Designing a nanobody against ribosomal protein L17

Target, 50S ribosomal protein L17 from Saganbacteria: MRHKRKLKKLGRPTDQRLALLRDGVLALIKYGKIKTTVTRAKEIRKMAEKLLTLGKKGTVASRREAYKKLGDRDSVGKLFEIASRFAERNGGFTRQTKIGVRRGDAVAIASIEFVD

Starting binder, a 117-residue nanobody (VHH): QVQLQESGGGLVQAGGSLRLSCKASGIIFSLSLMTWYRQAPGKERELVALILSDIEGDTVDSVKGRFTISRDNVQNTVYLEMNNLKPEDTAVYYCNAHSSGRGRDYWGQGTQVTVSS

Co-folded model of the target and the binder:
């Protein structure tokens, strides 16, 4: 039987990372532009680009798959609206721009935004 | 369930400063996307600032350099420091949280900020 100590470790690093990744993608969808570390930006872009490819398909199945990943009906709706802007484009829906380093630990910081 | 309580609004003269606070409960705060929105009379609600984690706060261009977002994961509170306030910053300011695991947004009741000339 698991002890209280194991409950304090609930939300393994991988699970916490996946939750933050989802939130990063949701922030990008809602705001259109976010700022984060270069490493995290690459992961957020990867998920966002896959979701936008789903949005371009526009099927009931692709909407359900997007909902499984995002967990928010309004965000899926916004994603599919954004995807309609990219009818002529296959990939490259986002742009990442290095914008500096974080003072405390000198980690590289990037901006992610949707292309026009 | 999830509750968001904004405070720190009020009347201030142009050039002045305010600090808004939003205390959250019922969410895993450190894993939630926290945002500030504002709505001026007769206008749509607009994003002002967001923070994804302790290291990822950002503000929209119109308030860049004047507003700063931060969070305190111990007190489950997100802050909006507003400096050099202008009359166009007059609005109701709303705190928003996206709760991981529930997949929905939660809103506070809002706090009025009024900047006089």
């Amino acid at each position: 039987m698991r002890h209280k100590r194991k409950l304090k470790k609930l939300g393994r690093p991988t699970d916490q990372r996946l939750a933050l990744l989802r939130d990063g993608v949701l922030a990008l969808i809602k705001y259109g532009k976010i700022k984060t570390t270069v490493t995290r930006a690459k992961e957020i872009r990867k998920m966002a680009e896959k979701l936008l490819t789903l949005g371009k398909k526009g099927t009931v199945a692709s909407r359900r798959e997007a909902y499984k990943k995002l967990g928010d009906r309004d965000s899926v709706g916004k994603l599919f609206e954004i995807a309609s802007r990219f009818a002529e484009r296959n990939g490259g829906f986002t742009r990442q721009t290095k914008i500096g380093v974080r003072r405390g630990d000198a980690v590289a910081i990037a901006s992610i935004e949707f292309v026009d | 369930q999830v509750q968001l309580q904004e405070s720190g609004g009020g009347l201030v003269q142009a050039g002045g400063s305010l600090r808004l606070s939003c205390k959250a409960s019922g969410i895993i705060f450190s894993l939630s996307l926290m945002t500030w929105y504002r709505q001026a009379p007769g206008k749509e609600r607009e994003l002002v600032a967001l923070i994804l984690s302790d290291i990822e706060g950002d503000t929209v261009d119109s308030v860049k350099g004047r507003f700063t977002i931060s969070r305190d994961n111990v007190q489950n509170t997100v802050y909006l420091e507003m400096n050099n306030l202008k009359p166009e910053d007059t609005a109701v300011y709303y705190c928003n949280a996206h709760s991981s695991g529930r997949g929905r947004d939660y809103w506070g009741q809002g706090t009025q900020v009024t900047v006089s000339s």

The site centers on a target helix running through Leu20, Asp23, Ala27 and Tyr31, flanked by the strand carrying Lys35 and the loop carrying Asp72. Numbering is sequential along each chain, not an antibody scheme. The complexes are modeled, and every binding outcome is a prediction drawn from them. Each round makes changes to the baseline, the best binder so far.

Round 1 makes L50K in CDR2, where Leu50 packs on target Tyr31. The binder is predicted to bind far less tightly, and the baseline stays. The model cannot place the variant reliably, probably because a charged side chain suits this nonpolar contact poorly.

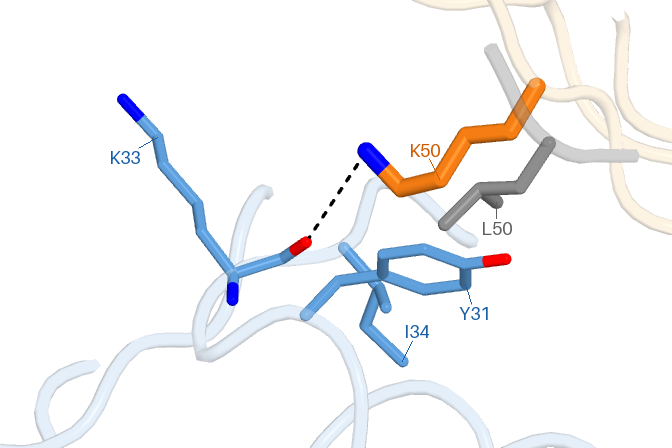
L50K near target Tyr31, Lys33 and Ile34, with the old side chain gray, the new one orange and target residues blue. These views use one predicted model apiece and draw its polar contacts as dashes; the text counts only contacts that most of the models share.

Round 2 makes G101L in CDR3, where the glycine has no steady target contact. Modeling suggests a gain in affinity, and the variant becomes the baseline. Leu101 has no steady partner either, so contacts do not explain the gain. Replacing glycine may stiffen the loop.

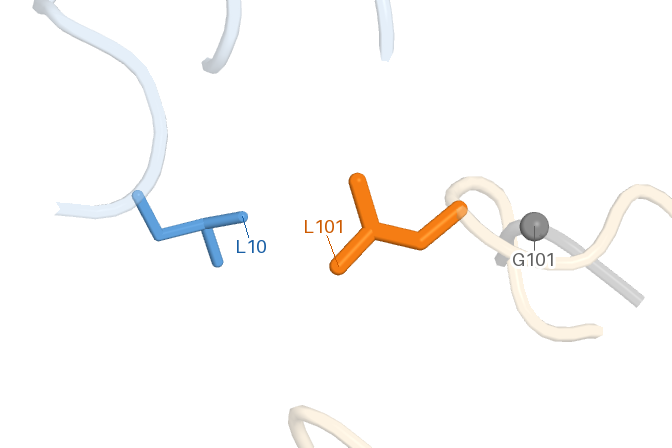
G101L near target Leu10.

Round 3 makes L33F/D105N. Leu33 in CDR1 packs on target Asp23, Leu26 and Ala27, while Asp105 in CDR3 forms a salt bridge with target Lys30 but lies near the like-charged Asp72. Swapping in the pair is expected to give a weaker binder, so it is dropped. Phe33 loses Leu26 and Asn105 loses the bridge. The rigid ring may fit the helix less well than leucine.

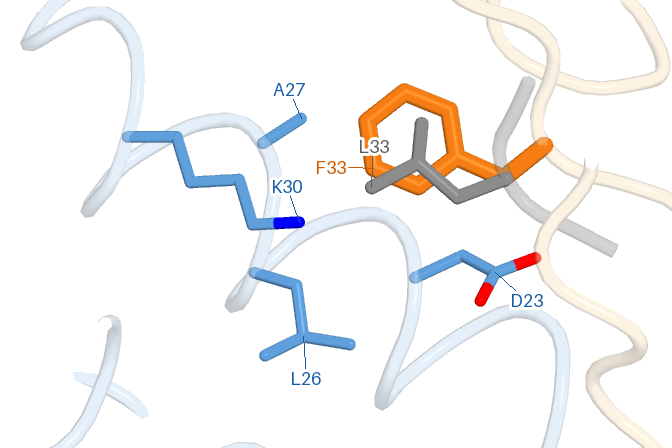
L33F with target Asp23, Leu26, Ala27 and Lys30.

Round 4 makes I55V/N96Y/S100G/L101H. Ile55 in CDR2 packs on target Thr36. In CDR3, Asn96 grazes target Lys30, Ser100 hydrogen-bonds to Ala19, Arg22 and Asp23, and Leu101 has no steady partner. Against the baseline, the set diminishes predicted binding and is discarded. Val55 adds packing on target Lys35, but Gly100 keeps only the backbone bond to Arg22. Losing the serine hydroxyl is one plausible cost.

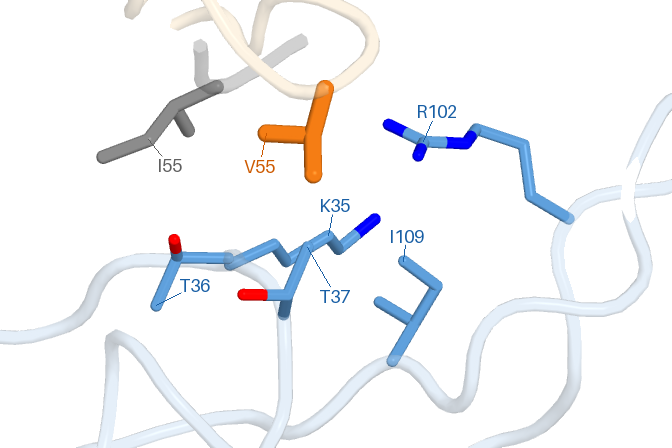
I55V with target Lys35, Thr36 and Arg102.

Round 5 makes G103A/D105N in CDR3. Gly103 brushes target Gly71 and Asp72, and Asp105 sits between target Lys30 and Asp72. The predicted binding outlook is positive, and this becomes the baseline. Asn105 hydrogen-bonds to Asp72, while the binder's Tyr37 picks up Lys30. Trading repulsion for a hydrogen bond may outweigh the lost salt bridge, which would also point to Phe33 as the trouble in round 3.

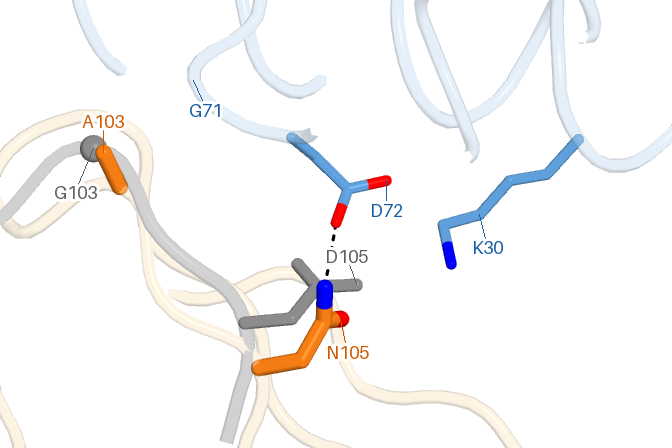
G103A/D105N with target Lys30, Gly71 and Asp72.

Round 6 makes L31N in CDR1, where Leu31 packs on target Gln16 and Leu20. Per the model, this probably lowers affinity sharply, and it is not kept. Asn31 only skims Gln16 and Asp23, and CDR2 loses contacts with target Leu20, Thr36 and Arg40. With these neighbors, the leucine seems to help seat both loops.

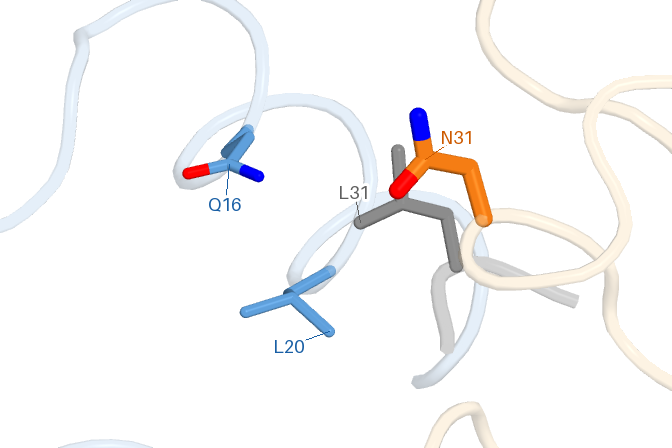
L31N with target Gln16 and Leu20.

Round 7 makes L50D/S53E/I55V/N105G. Leu50 packs on target Ala27 and Tyr31, Ser53 grazes Leu20, Ile55 packs on Gly24, Ile34 and Ile44, and Asn105 bonds to Asp72. The modeled binder appears to bind much less tightly, so the baseline holds. No dependable pose emerges. A charge at position 50 is again a suspect, though any of the changes could contribute.

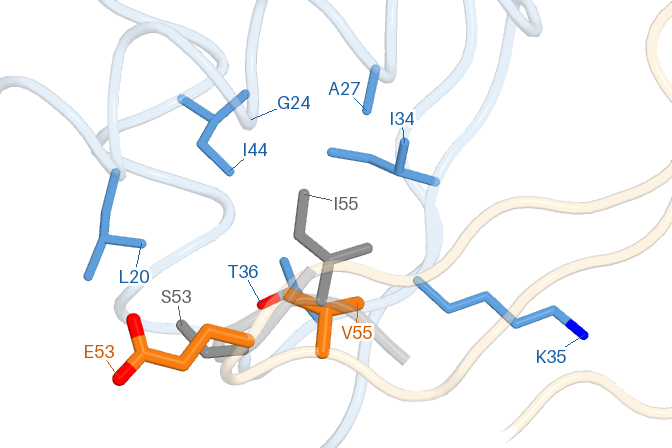
S53E/I55V laid onto the earlier design's pose, with target Leu20, Gly24, Ile34 and Ile44.

Round 8 makes S30R/I55V. Ser30 in CDR1 lightly touches target Leu20, and Ile55 rests on Gly24, Ile34 and Ile44. Modeling suggests a loss of affinity, and the pair is set aside. Arg30 hydrogen-bonds to target Gln16, but Val55 packs only on Thr36. The new bond may not repay the lost nonpolar packing.

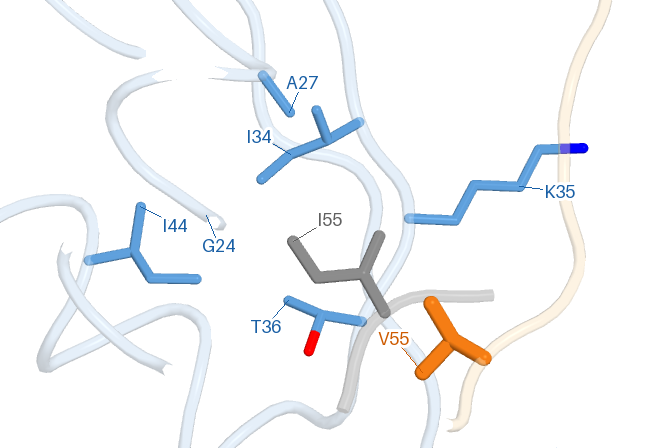
I55V with target Gly24, Ile34, Thr36 and Ile44.

Round 9 makes I55V/D58A in CDR2. Ile55 has the same partners, and Asp58 packs on target Tyr31 and forms a salt bridge with Lys35. The swap is expected to leave a weaker binder and is not adopted. Val55 retains only Ile34, and Ala58 keeps Tyr31 but cannot pair with the lysine. Either loss could matter.

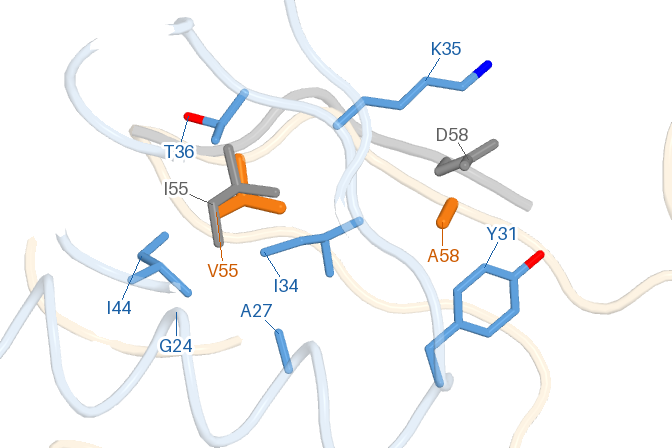
I55V/D58A with target Tyr31, Ile34, Lys35 and Ile44.

Round 10 makes L31K/D54L/H98Y/S100N. Leu31 packs on target Gln16 and Leu20, Asp54 in CDR2 forms a salt bridge with Arg40, His98 in CDR3 packs on Leu26 and Asp72, and Ser100 bonds to Asp23. Predicted binding falls far below the baseline, which stands. The pose is too uncertain to read, and with all three loops altered, no single change can be blamed.

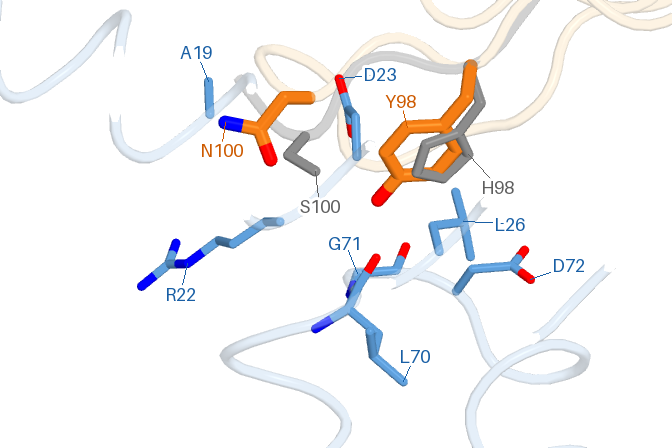
H98Y/S100N laid onto the earlier design's pose, with target Arg22, Asp23, Leu26 and Asp72.

Round 11 makes S30R/L31N/L52A/I55V. Ser30 grazes target Leu20, Leu31 packs on Gln16 and Leu20, Leu52 in CDR2 on Leu20 and Asp23, and Ile55 on Gly24, Ile34 and Ile44. The computed outlook for binding is positive, and all four enter the baseline. Asn31 now packs on target Gln16 and Ala19, Val55 packs on Ala27 and Ile34, and the binder's Glu56 gains a salt bridge with target Arg102. Ala52 has only slight contact with Asp23. Since the other three changes appeared in losing variants, a smaller residue at 52 may let the loops settle differently, though it is not tested alone.

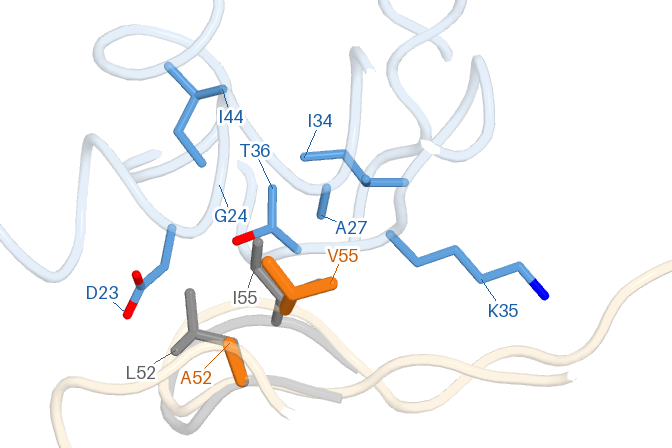
L52A/I55V with target Asp23, Gly24, Ala27 and Ile34.

Round 12 makes S100R/R104H in CDR3. Ser100 packs on target Ala19 and Arg22 and bonds to Asp23, while Arg104 brushes Gly71. Per the model, affinity probably drops steeply, and the pair is dropped. The binder has no reliable placement. An arginine may be too long for the serine's niche and would sit near the positive Arg22.

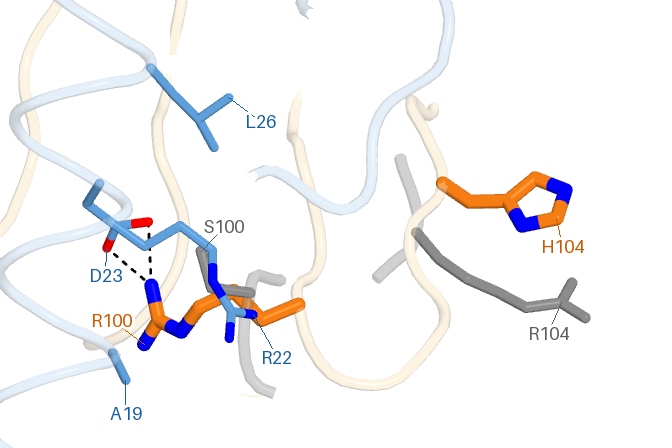
S100R/R104H with target Ala19, Arg22, Asp23 and Leu26.

Round 13 makes the reversions R30S/A52L. Arg30 skims target Gln16 and Leu20, and Ala52 skims Asp23. The binder is predicted to bind far less tightly, so Arg30 and Ala52 stay. Ser30 has no steady contact, while Leu52 packs on target Asp23, Gly24, Ala27 and Ile34. The binder's Leu33 and Tyr37 both lose target Lys30, suggesting that extra bulk shifts the binder, although the loss of Arg30 may also count.

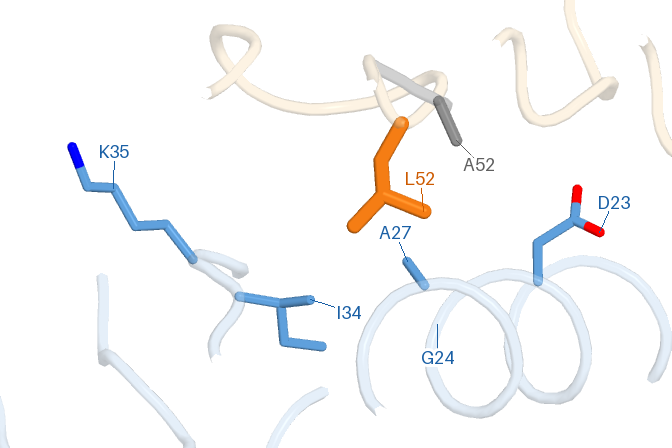
A52L with target Asp23, Gly24, Ala27 and Ile34.

Round 14 makes L33Q/S100K/A103P/N105Y. Leu33 packs on target Asp23, Leu26, Ala27 and Lys30, Ser100 bonds to Asp23, Ala103 rests on Gly71, and Asn105 bonds to Asp72. Modeling suggests a large loss of affinity, and none is kept. No trustworthy pose results, plausibly because a central nonpolar contact and two hydrogen bonds are disturbed together.

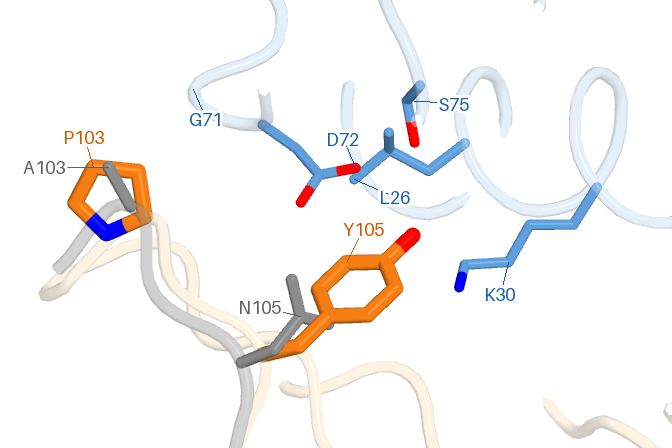
A103P/N105Y laid onto the earlier design's pose, with target Lys30, Gly71 and Asp72.

Round 15 makes S32D in CDR1, where Ser32 lies at the edge of target Asp23. Swapping in aspartate is expected to weaken binding, and the serine stays. The contact remains slight, but it now brings two negative charges together, a likely source of repulsion.

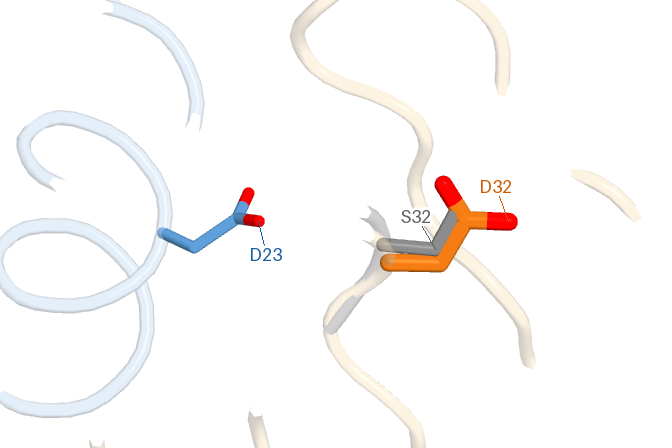
S32D with target Asp23.

Round 16 makes L50Y/S100E. Leu50 packs on target Ala27, and Ser100 packs on Ala19 and Arg22 and bonds to Asp23. Judged against the baseline, predicted binding is greatly diminished, and the pair is discarded. The model finds no convincing pose. Tyrosine may crowd the helix, and glutamate would put a like charge beside Asp23.

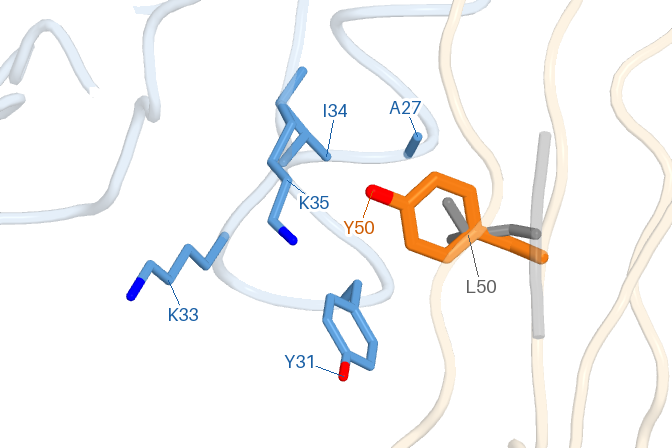
L50Y with target Ala27, Tyr31, Lys33 and Ile34.

Round 17 makes S32P, replacing the serine that grazes target Asp23. The predicted outlook is about neutral, and the baseline is unchanged. Pro32 grazes the same residue. Tolerance of proline suggests that charge, rather than the missing hydroxyl, was the problem with aspartate.

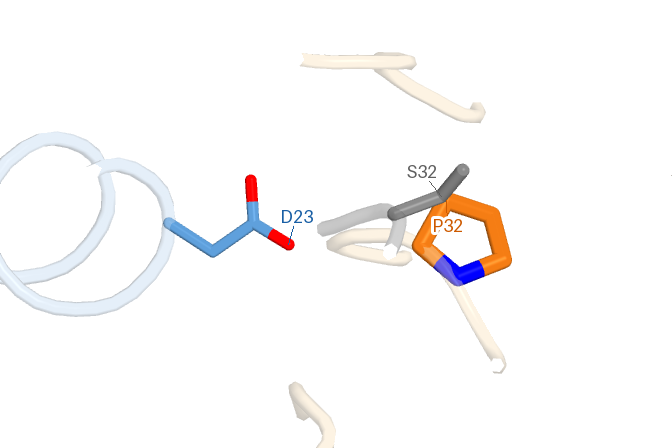
S32P with target Asp23.

Round 18 makes A103G, where Ala103 packs on target Gly71. Per the model, affinity probably changes little, and alanine is retained. Gly103 only brushes Gly71. The methyl group seems dispensable here, hinting that D105N supplied the gain in round 5.

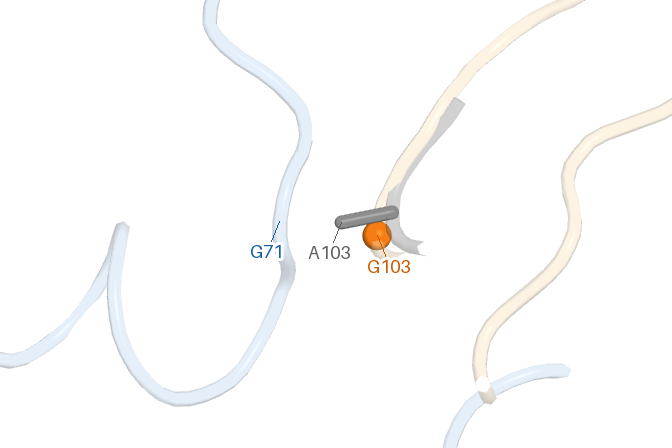
A103G with target Gly71.

Round 19 makes D54Y/S99D. Asp54 packs on target Leu20 and Arg40, forms a salt bridge with Arg40 and bonds through its backbone to Thr36. Ser99 in CDR3 has no steady partner. The modeled binder appears to bind more tightly and becomes the baseline. Tyr54 gives up the bridge but keeps the other contacts and adds target Leu21, while Asp99 finds no steady partner. Broader nonpolar packing is the visible explanation, though the two changes are not separated.

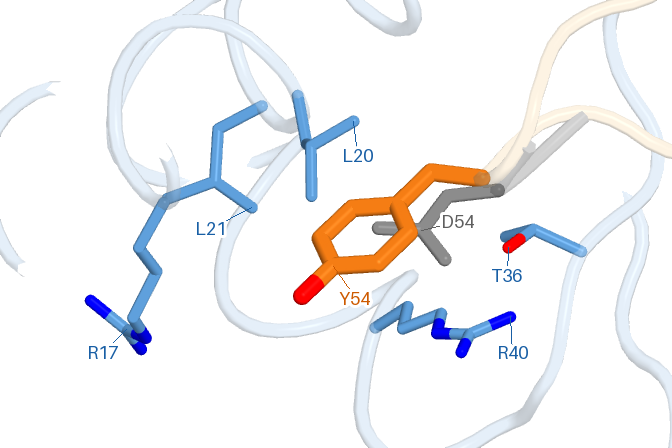
D54Y with target Leu20, Leu21, Thr36 and Arg40.

The round 19 design is the best overall, with a confidently modeled interface and much better predicted binding than the start. It carries S30R/L31N/L52A/D54Y/I55V/S99D/G101L/G103A/D105N.

Final binder: QVQLQESGGGLVQAGGSLRLSCKASGIIFRNSLMTWYRQAPGKERELVALIASYVEGDTVDSVKGRFTISRDNVQNTVYLEMNNLKPEDTAVYYCNAHDSLRARNYWGQGTQVTVSS

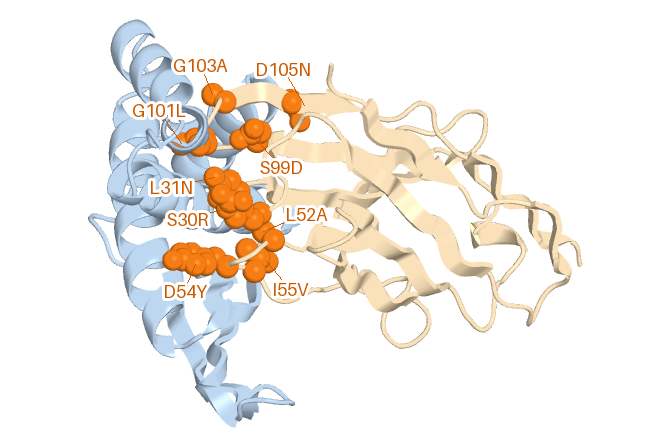
The whole final complex, with the target pale blue, the binder pale orange and side chains that differ from the start as orange spheres.

The predictions favor nonpolar side chains of moderate size against the target's helix: Leu33 on Asp23, Leu26, Ala27 and Lys30, Leu50 on Ala27, and framework Leu47 and Val60 on Tyr31. In CDR2, they favor a small Ala52 with Val55, adopted together with Arg30 and Asn31, and an aromatic Tyr54 over target Leu20, Leu21 and Arg40. In CDR3, Leu101 ends up packing on target Asp15, Gln16 and Ala19, and His98 on Leu26 and Asp72.

The favored polar contacts are a small hydrogen-bonding Ser100 at target Asp23, a neutral residue such as Asn105 near Asp72, Tyr37 at Lys30, and the acidic Glu56 and Asp61 opposite Arg102 and Lys33. The models argue against charge at position 50 and an acid at 32 and, less firmly because other changes came along, against bulk at 33, 50 or 52 and any of the replacements tried for Ser100. Neighboring changes are best judged together, since one that lowers predicted binding alone can belong to a set that raises it.